Side-chain changes in a minibinder against carbonic anhydrase

This site on carbonic anhydrase posed a problem of mixed chemistry. Methionines and branched hydrophobic side chains lay beside glycine-rich loops and a helix bearing aromatic and charged groups. A binder had to cover the greasy surface without leaving the polar groups stripped of both water and partners.

The target sequence: MSSDTPKNSTEFVAGNATIVGDVNLGKKTGIWFGAVLRADNDSITVGDGSNIQDNCVVHVSDKHPVTIGKDVSIGHGAIVHGCTIKDRVLVGMGAIILNGAEIGEDTIIGAGAVVTENKVIPPGSLVMGVPGKVIKELTEEQKISIERNAEIYRGLAERYANE

The starting binder, a helical protein of 91 residues: GPGENEPLSDEERAAYKAELKETYDEMVDAGMPKEEAAVLVENPLDLLDADDGDPEYARVRRRAMRVLRRLKPVLLAHGRAFRAVAERQAQ

Backbone model:
Amino acid sequence: MSSDTPKNSTEFVAGNATIVGDVNLGKKTGIWFGAVLRADNDSITVGDGSNIQDNCVVHVSDKHPVTIGKDVSIGHGAIVHGCTIKDRVLVGMGAIILNGAEIGEDTIIGAGAVVTENKVIPPGSLVMGVPGKVIKELTEEQKISIERNAEIYRGLAERYANE
Amino acid sequence: GPGENEPLSDEERAAYKAELKETYDEMVDAGMPKEEAAVLVENPLDLLDADDGDPEYARVRRRAMRVLRRLKPVLLAHGRAFRAVAERQAQ
């Protein structure tokens, strides 16, 4: 652990992850290999049951904190910058979410999508593209897959915590 | 480029789906749990199936496949890390 703050709520933080500044990690969270969470000008909050996967970057700007809700999955290589992500969101691998964006609950951000500054995504959305646009509402199966993915990563975090 | 905005042909879409299946198999073979590997390919599959013939989104779908290819070494390394943990726990 290279954190300046006690993180006894988090389940697992990879040894090569970088956590700097005002970062608050909820219960049963996992911070995976090579991830960077840097809260140098504002705070980062990661809600219970959420995961930040390999090589993600979570960073802030002044007056643009990052708030990540419960049971959120931030896919491999994603960039989450100064934005708000509500509960039960799946951020696809390599996606980019920029300052002031707000992602409503029960939403999937497609792999490689770029959600531009100050964009507000309604709950239940499938978002694709550059720039990211809502293309349809999620099906019930897609909403279930969000929760299933978070559950898988909670289980993986527990396994790695026993290292 | 100009070709980036052409609608995906049926052949191109089928090739991408085959590539996703191959990537799933490679991840599992490297050591990734089947459940995780399945979820990882599900997102790009949703992108491919969401194409309603809008040429603006053809570029998005091609980008998603490029992103997957770029991140594949990370995904395979993740699978190998899982295998190593599982092997230690079996001892």

Every structure, and every judgment of whether binding rose, fell or held, came from computation rather than measurement. Each round altered the reference, meaning the best design so far, and was compared with it.

Round 1 made V60A in the binder's third helix, where valine rested against target Met128. The predicted effect was to strengthen binding. Alanine kept that contact, so a smaller side chain probably fitted the space more comfortably. V60A entered the reference.

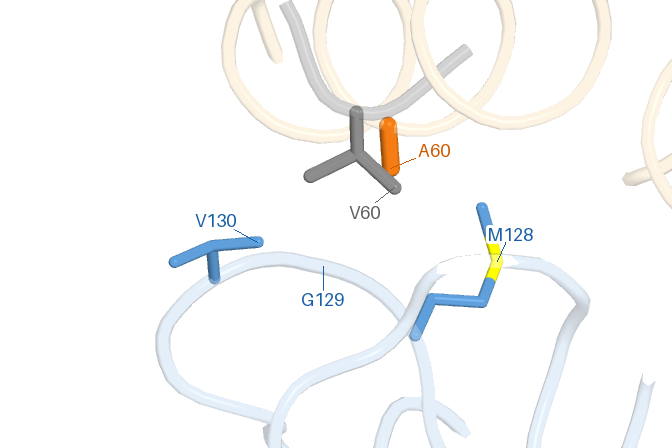
V60A, with the old side chain gray, the new one orange, and target Met128, Gly129 and Val130 blue. Here and below, any dashes link polar atoms that lie close in one sampled model; the text follows the consensus of the predictions, so the two can differ.

Round 2 combined E36L/D46H in the second helix. Glu36 hydrogen-bonded to target Tyr153 and touched Leu156, while Asp46 grazed target Gln142. Introducing the pair was predicted to lower binding. Leu36 met target Ile152, Tyr153 and Leu156, and His46 settled against Gln142. The lost hydrogen bond may have outweighed this packing, though neither change was isolated.

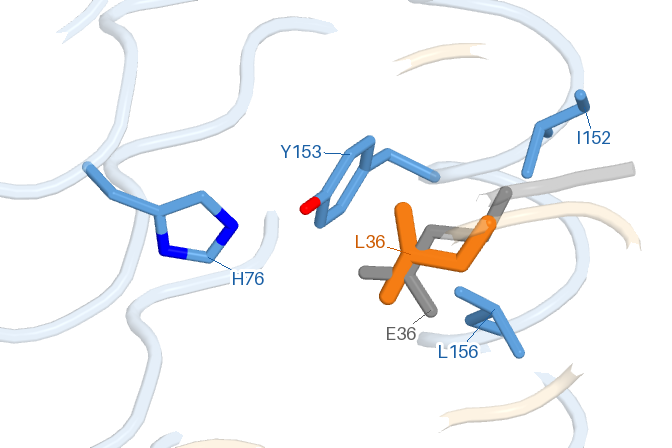
E36L beside target His76, Ile152, Tyr153 and Leu156.

Round 3 tried E42Y, replacing a second-helix glutamate that formed a salt bridge with target Arg148. The computed call was that binding was down. Tyrosine found no lasting partner, suggesting that a useful charge pair had gone without compensation.

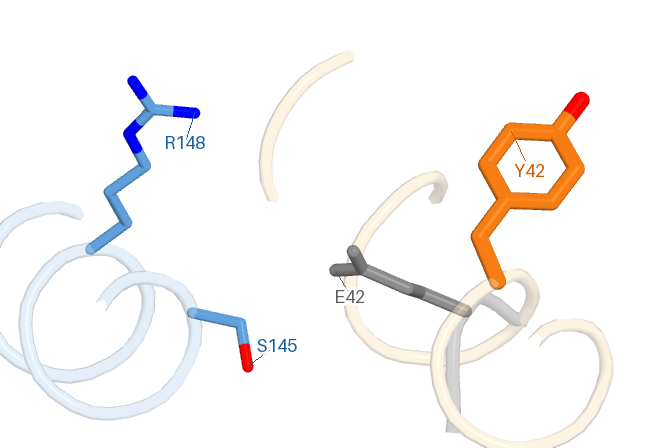
E42Y near target Ser145 and Arg148.

Round 4 paired E36F/R70V. Glu36 engaged target Tyr153 and Leu156, whereas third-helix Arg70 had no regular partner on the target. Together they weakened predicted binding greatly. Phe36 touched the same residues without the hydrogen bond, Val70 stayed unengaged, and the binder shifted position, leaving the cause hard to assign.

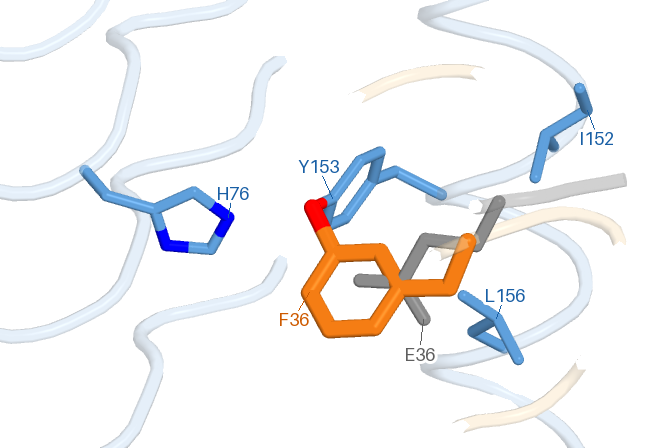
E36F among target His76, Ile152, Tyr153 and Leu156.

Round 5 introduced D46I/R61I, in the second and third helices. Asp46 only brushed target Gln142, as Arg61 did target Met128. The pair was expected to raise binding substantially. Ile46 lay against target Leu126 and Gln142, Ile61 reached Met128, and binder Asn43 gained a hydrogen bond to the target's Ala111 backbone. Hydrocarbon plausibly suited these greasy strand residues better than charge did. Both changes joined the reference, sharing the credit.

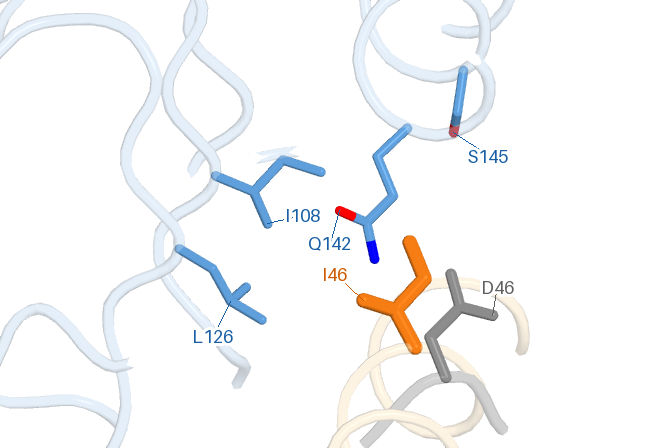
D46I with target Ile108, Leu126, Gln142 and Ser145.

Round 6 made L47N, where the second-helix leucine covered target Gly110 and Met128. Modelled binding was sharply down. Asparagine retained only Met128, and binder Ile46 and Ile61 lost Leu126 and Met128, respectively. A polar amide probably disrupted the whole hydrophobic cluster.

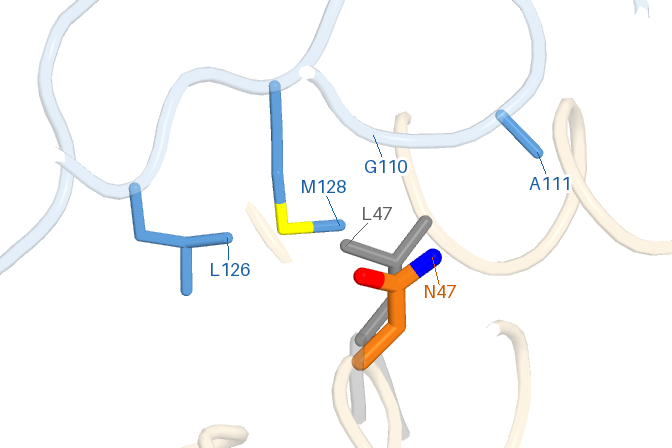
L47N facing target Gly110, Ala111, Leu126 and Met128.

Round 7 tested Y57F on a third-helix tyrosine lying across target Met128 and Ile135. Removing the hydroxyl weakened predicted binding. Phenylalanine kept Met128 but lost Ile135, and binder Ile61 slipped off Met128. The hydroxyl had shown no hydrogen bond to the target, so its role remained unclear.

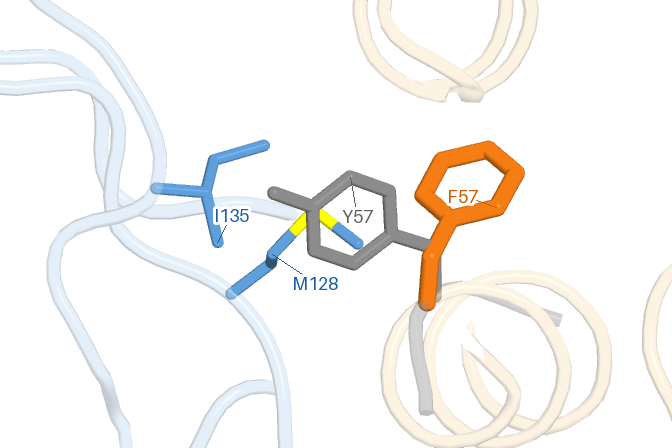
Y57F beside target Met128 and Ile135.

Round 8 made E42K, at a glutamate that in this reference hydrogen-bonded to target Ser145. Introducing lysine was predicted to lower binding. It held no stable target contact. Lysine cannot accept a hydrogen bond through its charged side chain, and nearby target Arg148 may have repelled it.

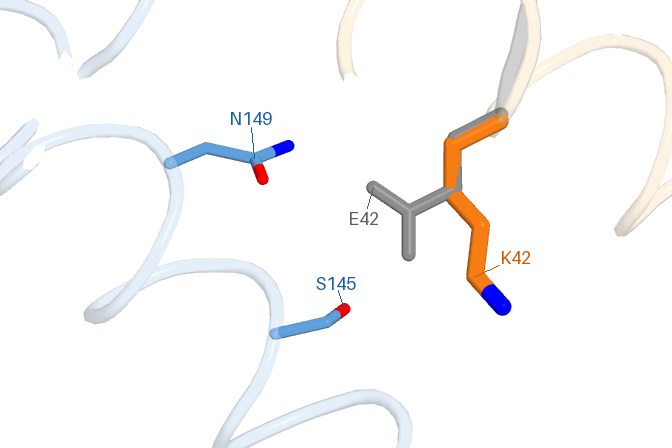
E42K near target Ser145 and Asn149.

Round 9 combined E42N/H78L. Glu42 bonded to target Ser145, while third-helix His78 touched target Phe33 and hydrogen-bonded to target Asp54. The prediction put binding far down. Asn42 disengaged, and Leu78 merely skimmed target His76 and Tyr153. Losing polar attachments on both helices was a likely cause, with the shares unknown.

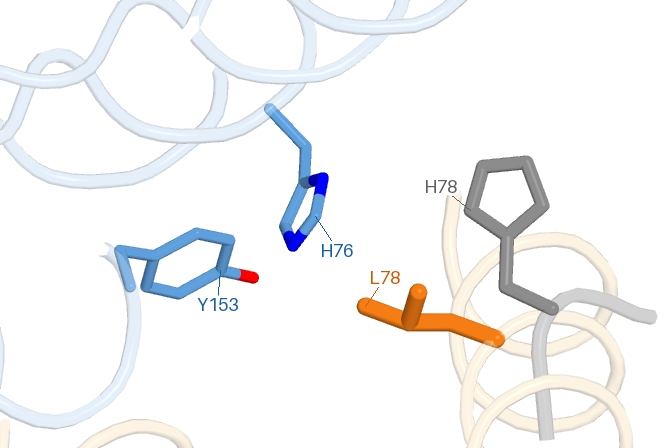
H78L near target His76 and Tyr153, with the old binder laid onto the new pose.

Round 10 tried L71M, at a third-helix leucine resting on target Met93. Its computed effect was to weaken binding. Methionine kept Met93 and added target His76, but binder Asn43 lost a hydrogen bond to the target's Ile109 backbone, and binder Ile61 left Met128. The longer side chain may have unsettled the fit elsewhere.

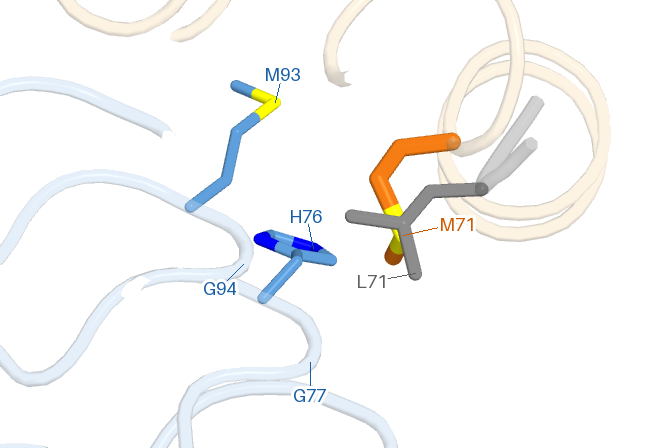
L71M among target His76, Gly77, Met93 and Gly94.

Round 11 made Q89R near the binder's C-terminus, where glutamine bonded to the backbone of target Arg159 and touched Glu163. Introducing arginine left predicted binding essentially intact. It only grazed Glu163, suggesting that these peripheral contacts contributed little. The reference kept glutamine.

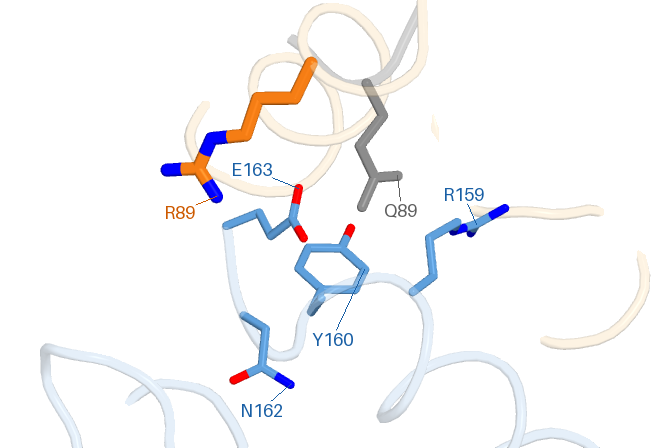
Q89R beside target Arg159, Tyr160, Asn162 and Glu163.

Round 12 tested R63G. This third-helix arginine hydrogen-bonded to the backbone of target Gly112 and leaned on Val130. Computed binding was down. Glycine maintained neither contact, and its flexibility may also have loosened the helix.

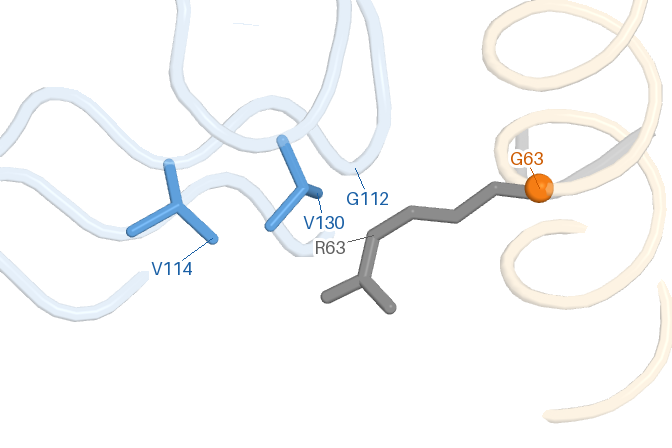
R63G facing target Gly112, Val114 and Val130.

Round 13 joined Y57F/L71F, where Tyr57 touched target Met128 and Ile135, and Leu71 touched target Met93. The combination weakened modelled binding severely. Yet Phe57 added target Lys136, and Phe71 added target Gly77 and Gly94, while binder Val39 and Ile61 lost contacts. Since Y57F alone had cost less, the bulky ring at 71 probably added to the loss.

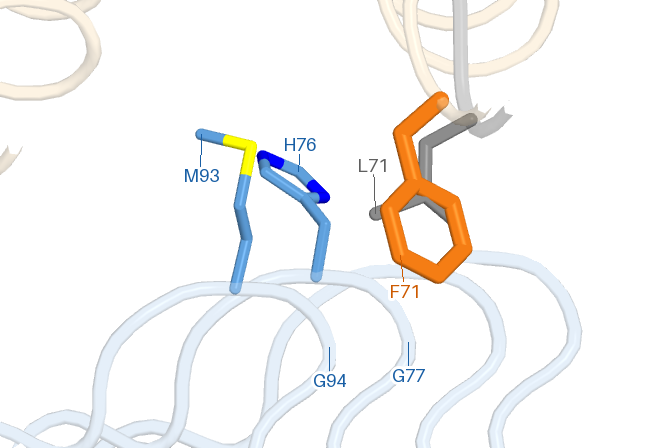
L71F with target His76, Gly77, Met93 and Gly94.

Round 14 made E36D/Q89M. Glu36 bonded to target Tyr153 and touched Leu156, while Gln89 engaged target Arg159 and Glu163. Introducing both was expected to lower binding greatly. Asp36 hydrogen-bonded to target His76 and Tyr153 but lost Leu156. Met89 lay on target Arg159 and Tyr160, and binder Phe82 lost its backbone bond to Tyr160. Glutamate's reach may have mattered alongside its charge, although Met89 could have contributed.

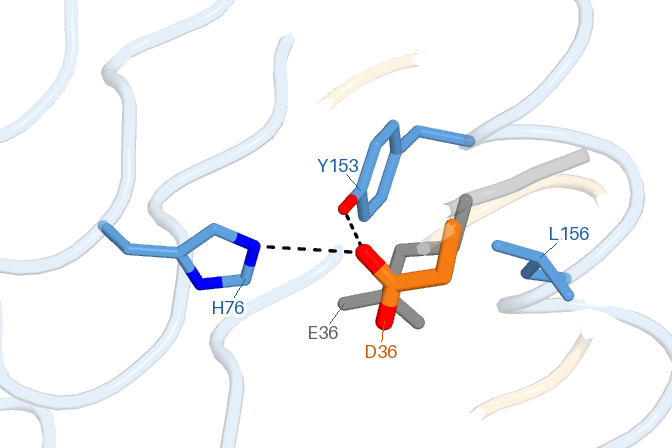
E36D beside target His76, Tyr153 and Leu156.

Round 15 paired E42L/A50Y in the second helix, where Glu42 bonded to target Ser145 and Ala50 touched target Lys136. The predicted call was that binding was down. Tyr50 spread across target Leu126 and Lys136 and hydrogen-bonded to Gln142, but Leu42 found no partner and binder Asn43 lost its bonds to the target backbone. Either the missing glutamate or crowding by tyrosine could have been responsible.

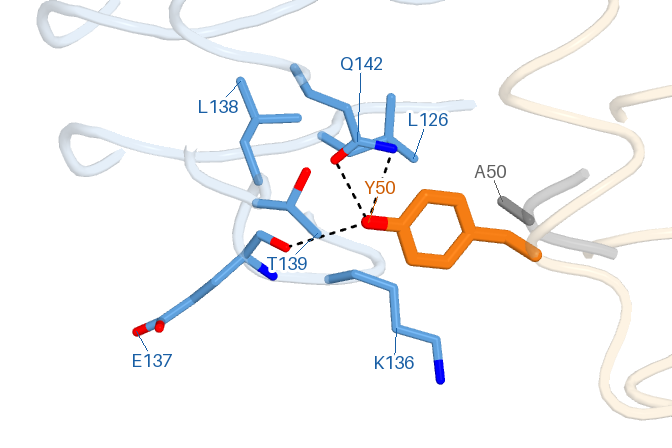
A50Y among target Leu126, Lys136 and Gln142.

Round 16 tried P44F, at a second-helix proline with no persistent target contact. The change strengthened predicted binding. Phenylalanine reached target Met93 and Ala111, while binder Asn43 traded its bonds to the target backbone for one to target Asn149 and contact with target Leu90. The ring probably filled unused hydrophobic space, and removing proline may have steadied the helix. P44F entered the reference.

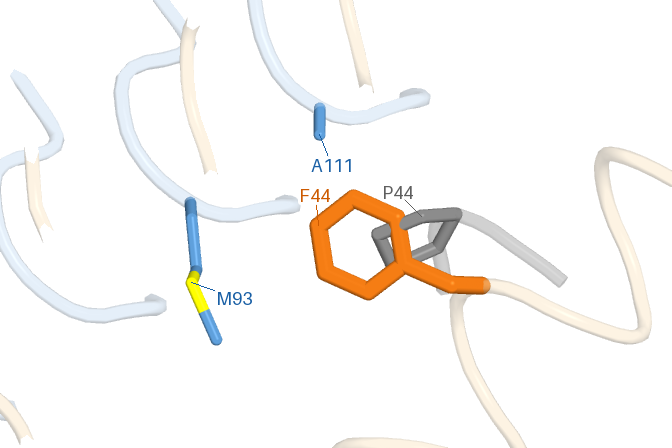
P44F facing target Met93 and Ala111.

Round 17 combined N43Q/F82S. Asn43 engaged target Leu90 and Asn149, while third-helix Phe82 covered target Leu156, Arg159 and Tyr160. Introducing the pair left modelled binding about the same. Gln43 kept only target Leu90, and Ser82 scarcely reached Tyr160. The contacts did not explain this tolerance, and neither change was carried forward.

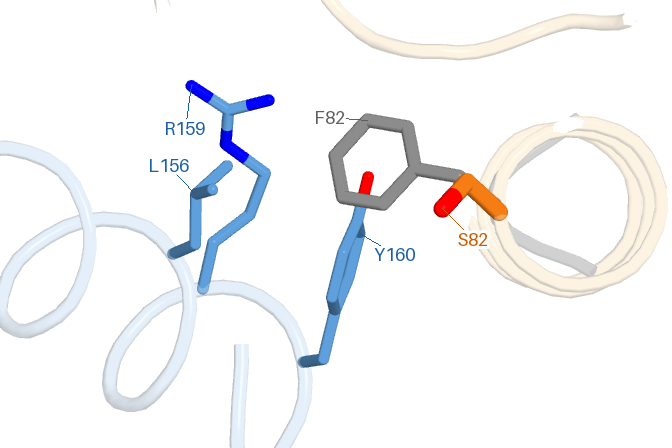
F82S near target Leu156, Arg159 and Tyr160.

Round 18 made E35M/A60V, where second-helix Glu35 touched target Ile152 and Ala60 touched target Met128. Predicted binding was steeply down. Met35 kept Ile152 and Val60 added target Gly129, but binder Leu40, Arg63 and Ala64 all lost packing. Valine may have propped the surfaces apart, consistent with round 1, though a cost from Met35 could not be excluded.

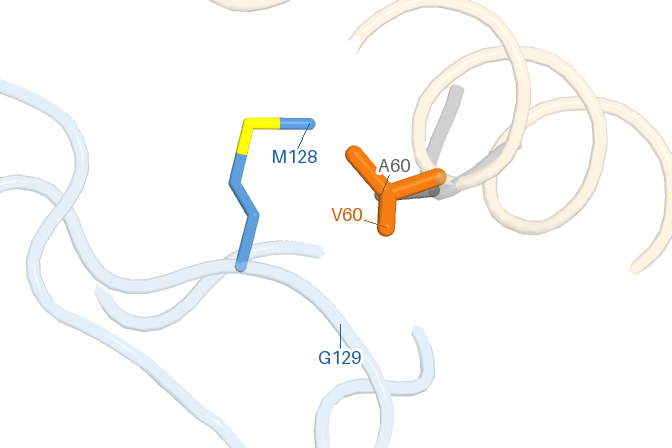
A60V beside target Met128 and Gly129.

The best design was the reference from round 16. It carried P44F/D46I/V60A/R61I and was predicted to bind far better than the start.

Its sequence: GPGENEPLSDEERAAYKAELKETYDEMVDAGMPKEEAAVLVENFLILLDADDGDPEYARAIRRAMRVLRRLKPVLLAHGRAFRAVAERQAQ

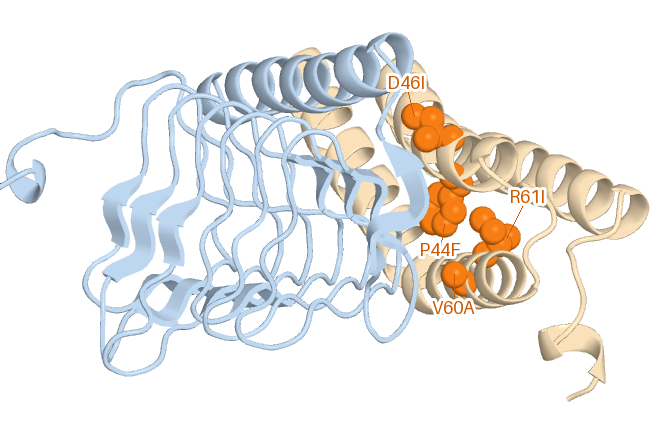
The whole final complex, with the target pale blue, the binder pale orange, and side chains differing from the start as orange spheres.

Overall, the predictions favored a closely fitted hydrophobic center. Over the target's Met128 and its surroundings, that meant binder Leu47, Tyr57, a small alanine at 60, and the isoleucines at 46 and 61, which were tested only together. At target Met93, it meant an aromatic ring at binder position 44 and leucine, in preference to methionine or phenylalanine, at 71.

Around that center, they favored keeping the binder's polar attachments: Glu42 toward target Ser145 and Arg148, and Arg63 toward the target's Gly112 backbone. Paired changes also supported Glu36 toward target Tyr153 and His78 toward target Asp54. Position 89 tolerated arginine, and N43Q/F82S was tolerated as a pair. The predictions argued against putting a polar amide at 47, removing the hydroxyl at 57, adding bulk at 60 or 71, or giving up those polar attachments merely to touch more surface.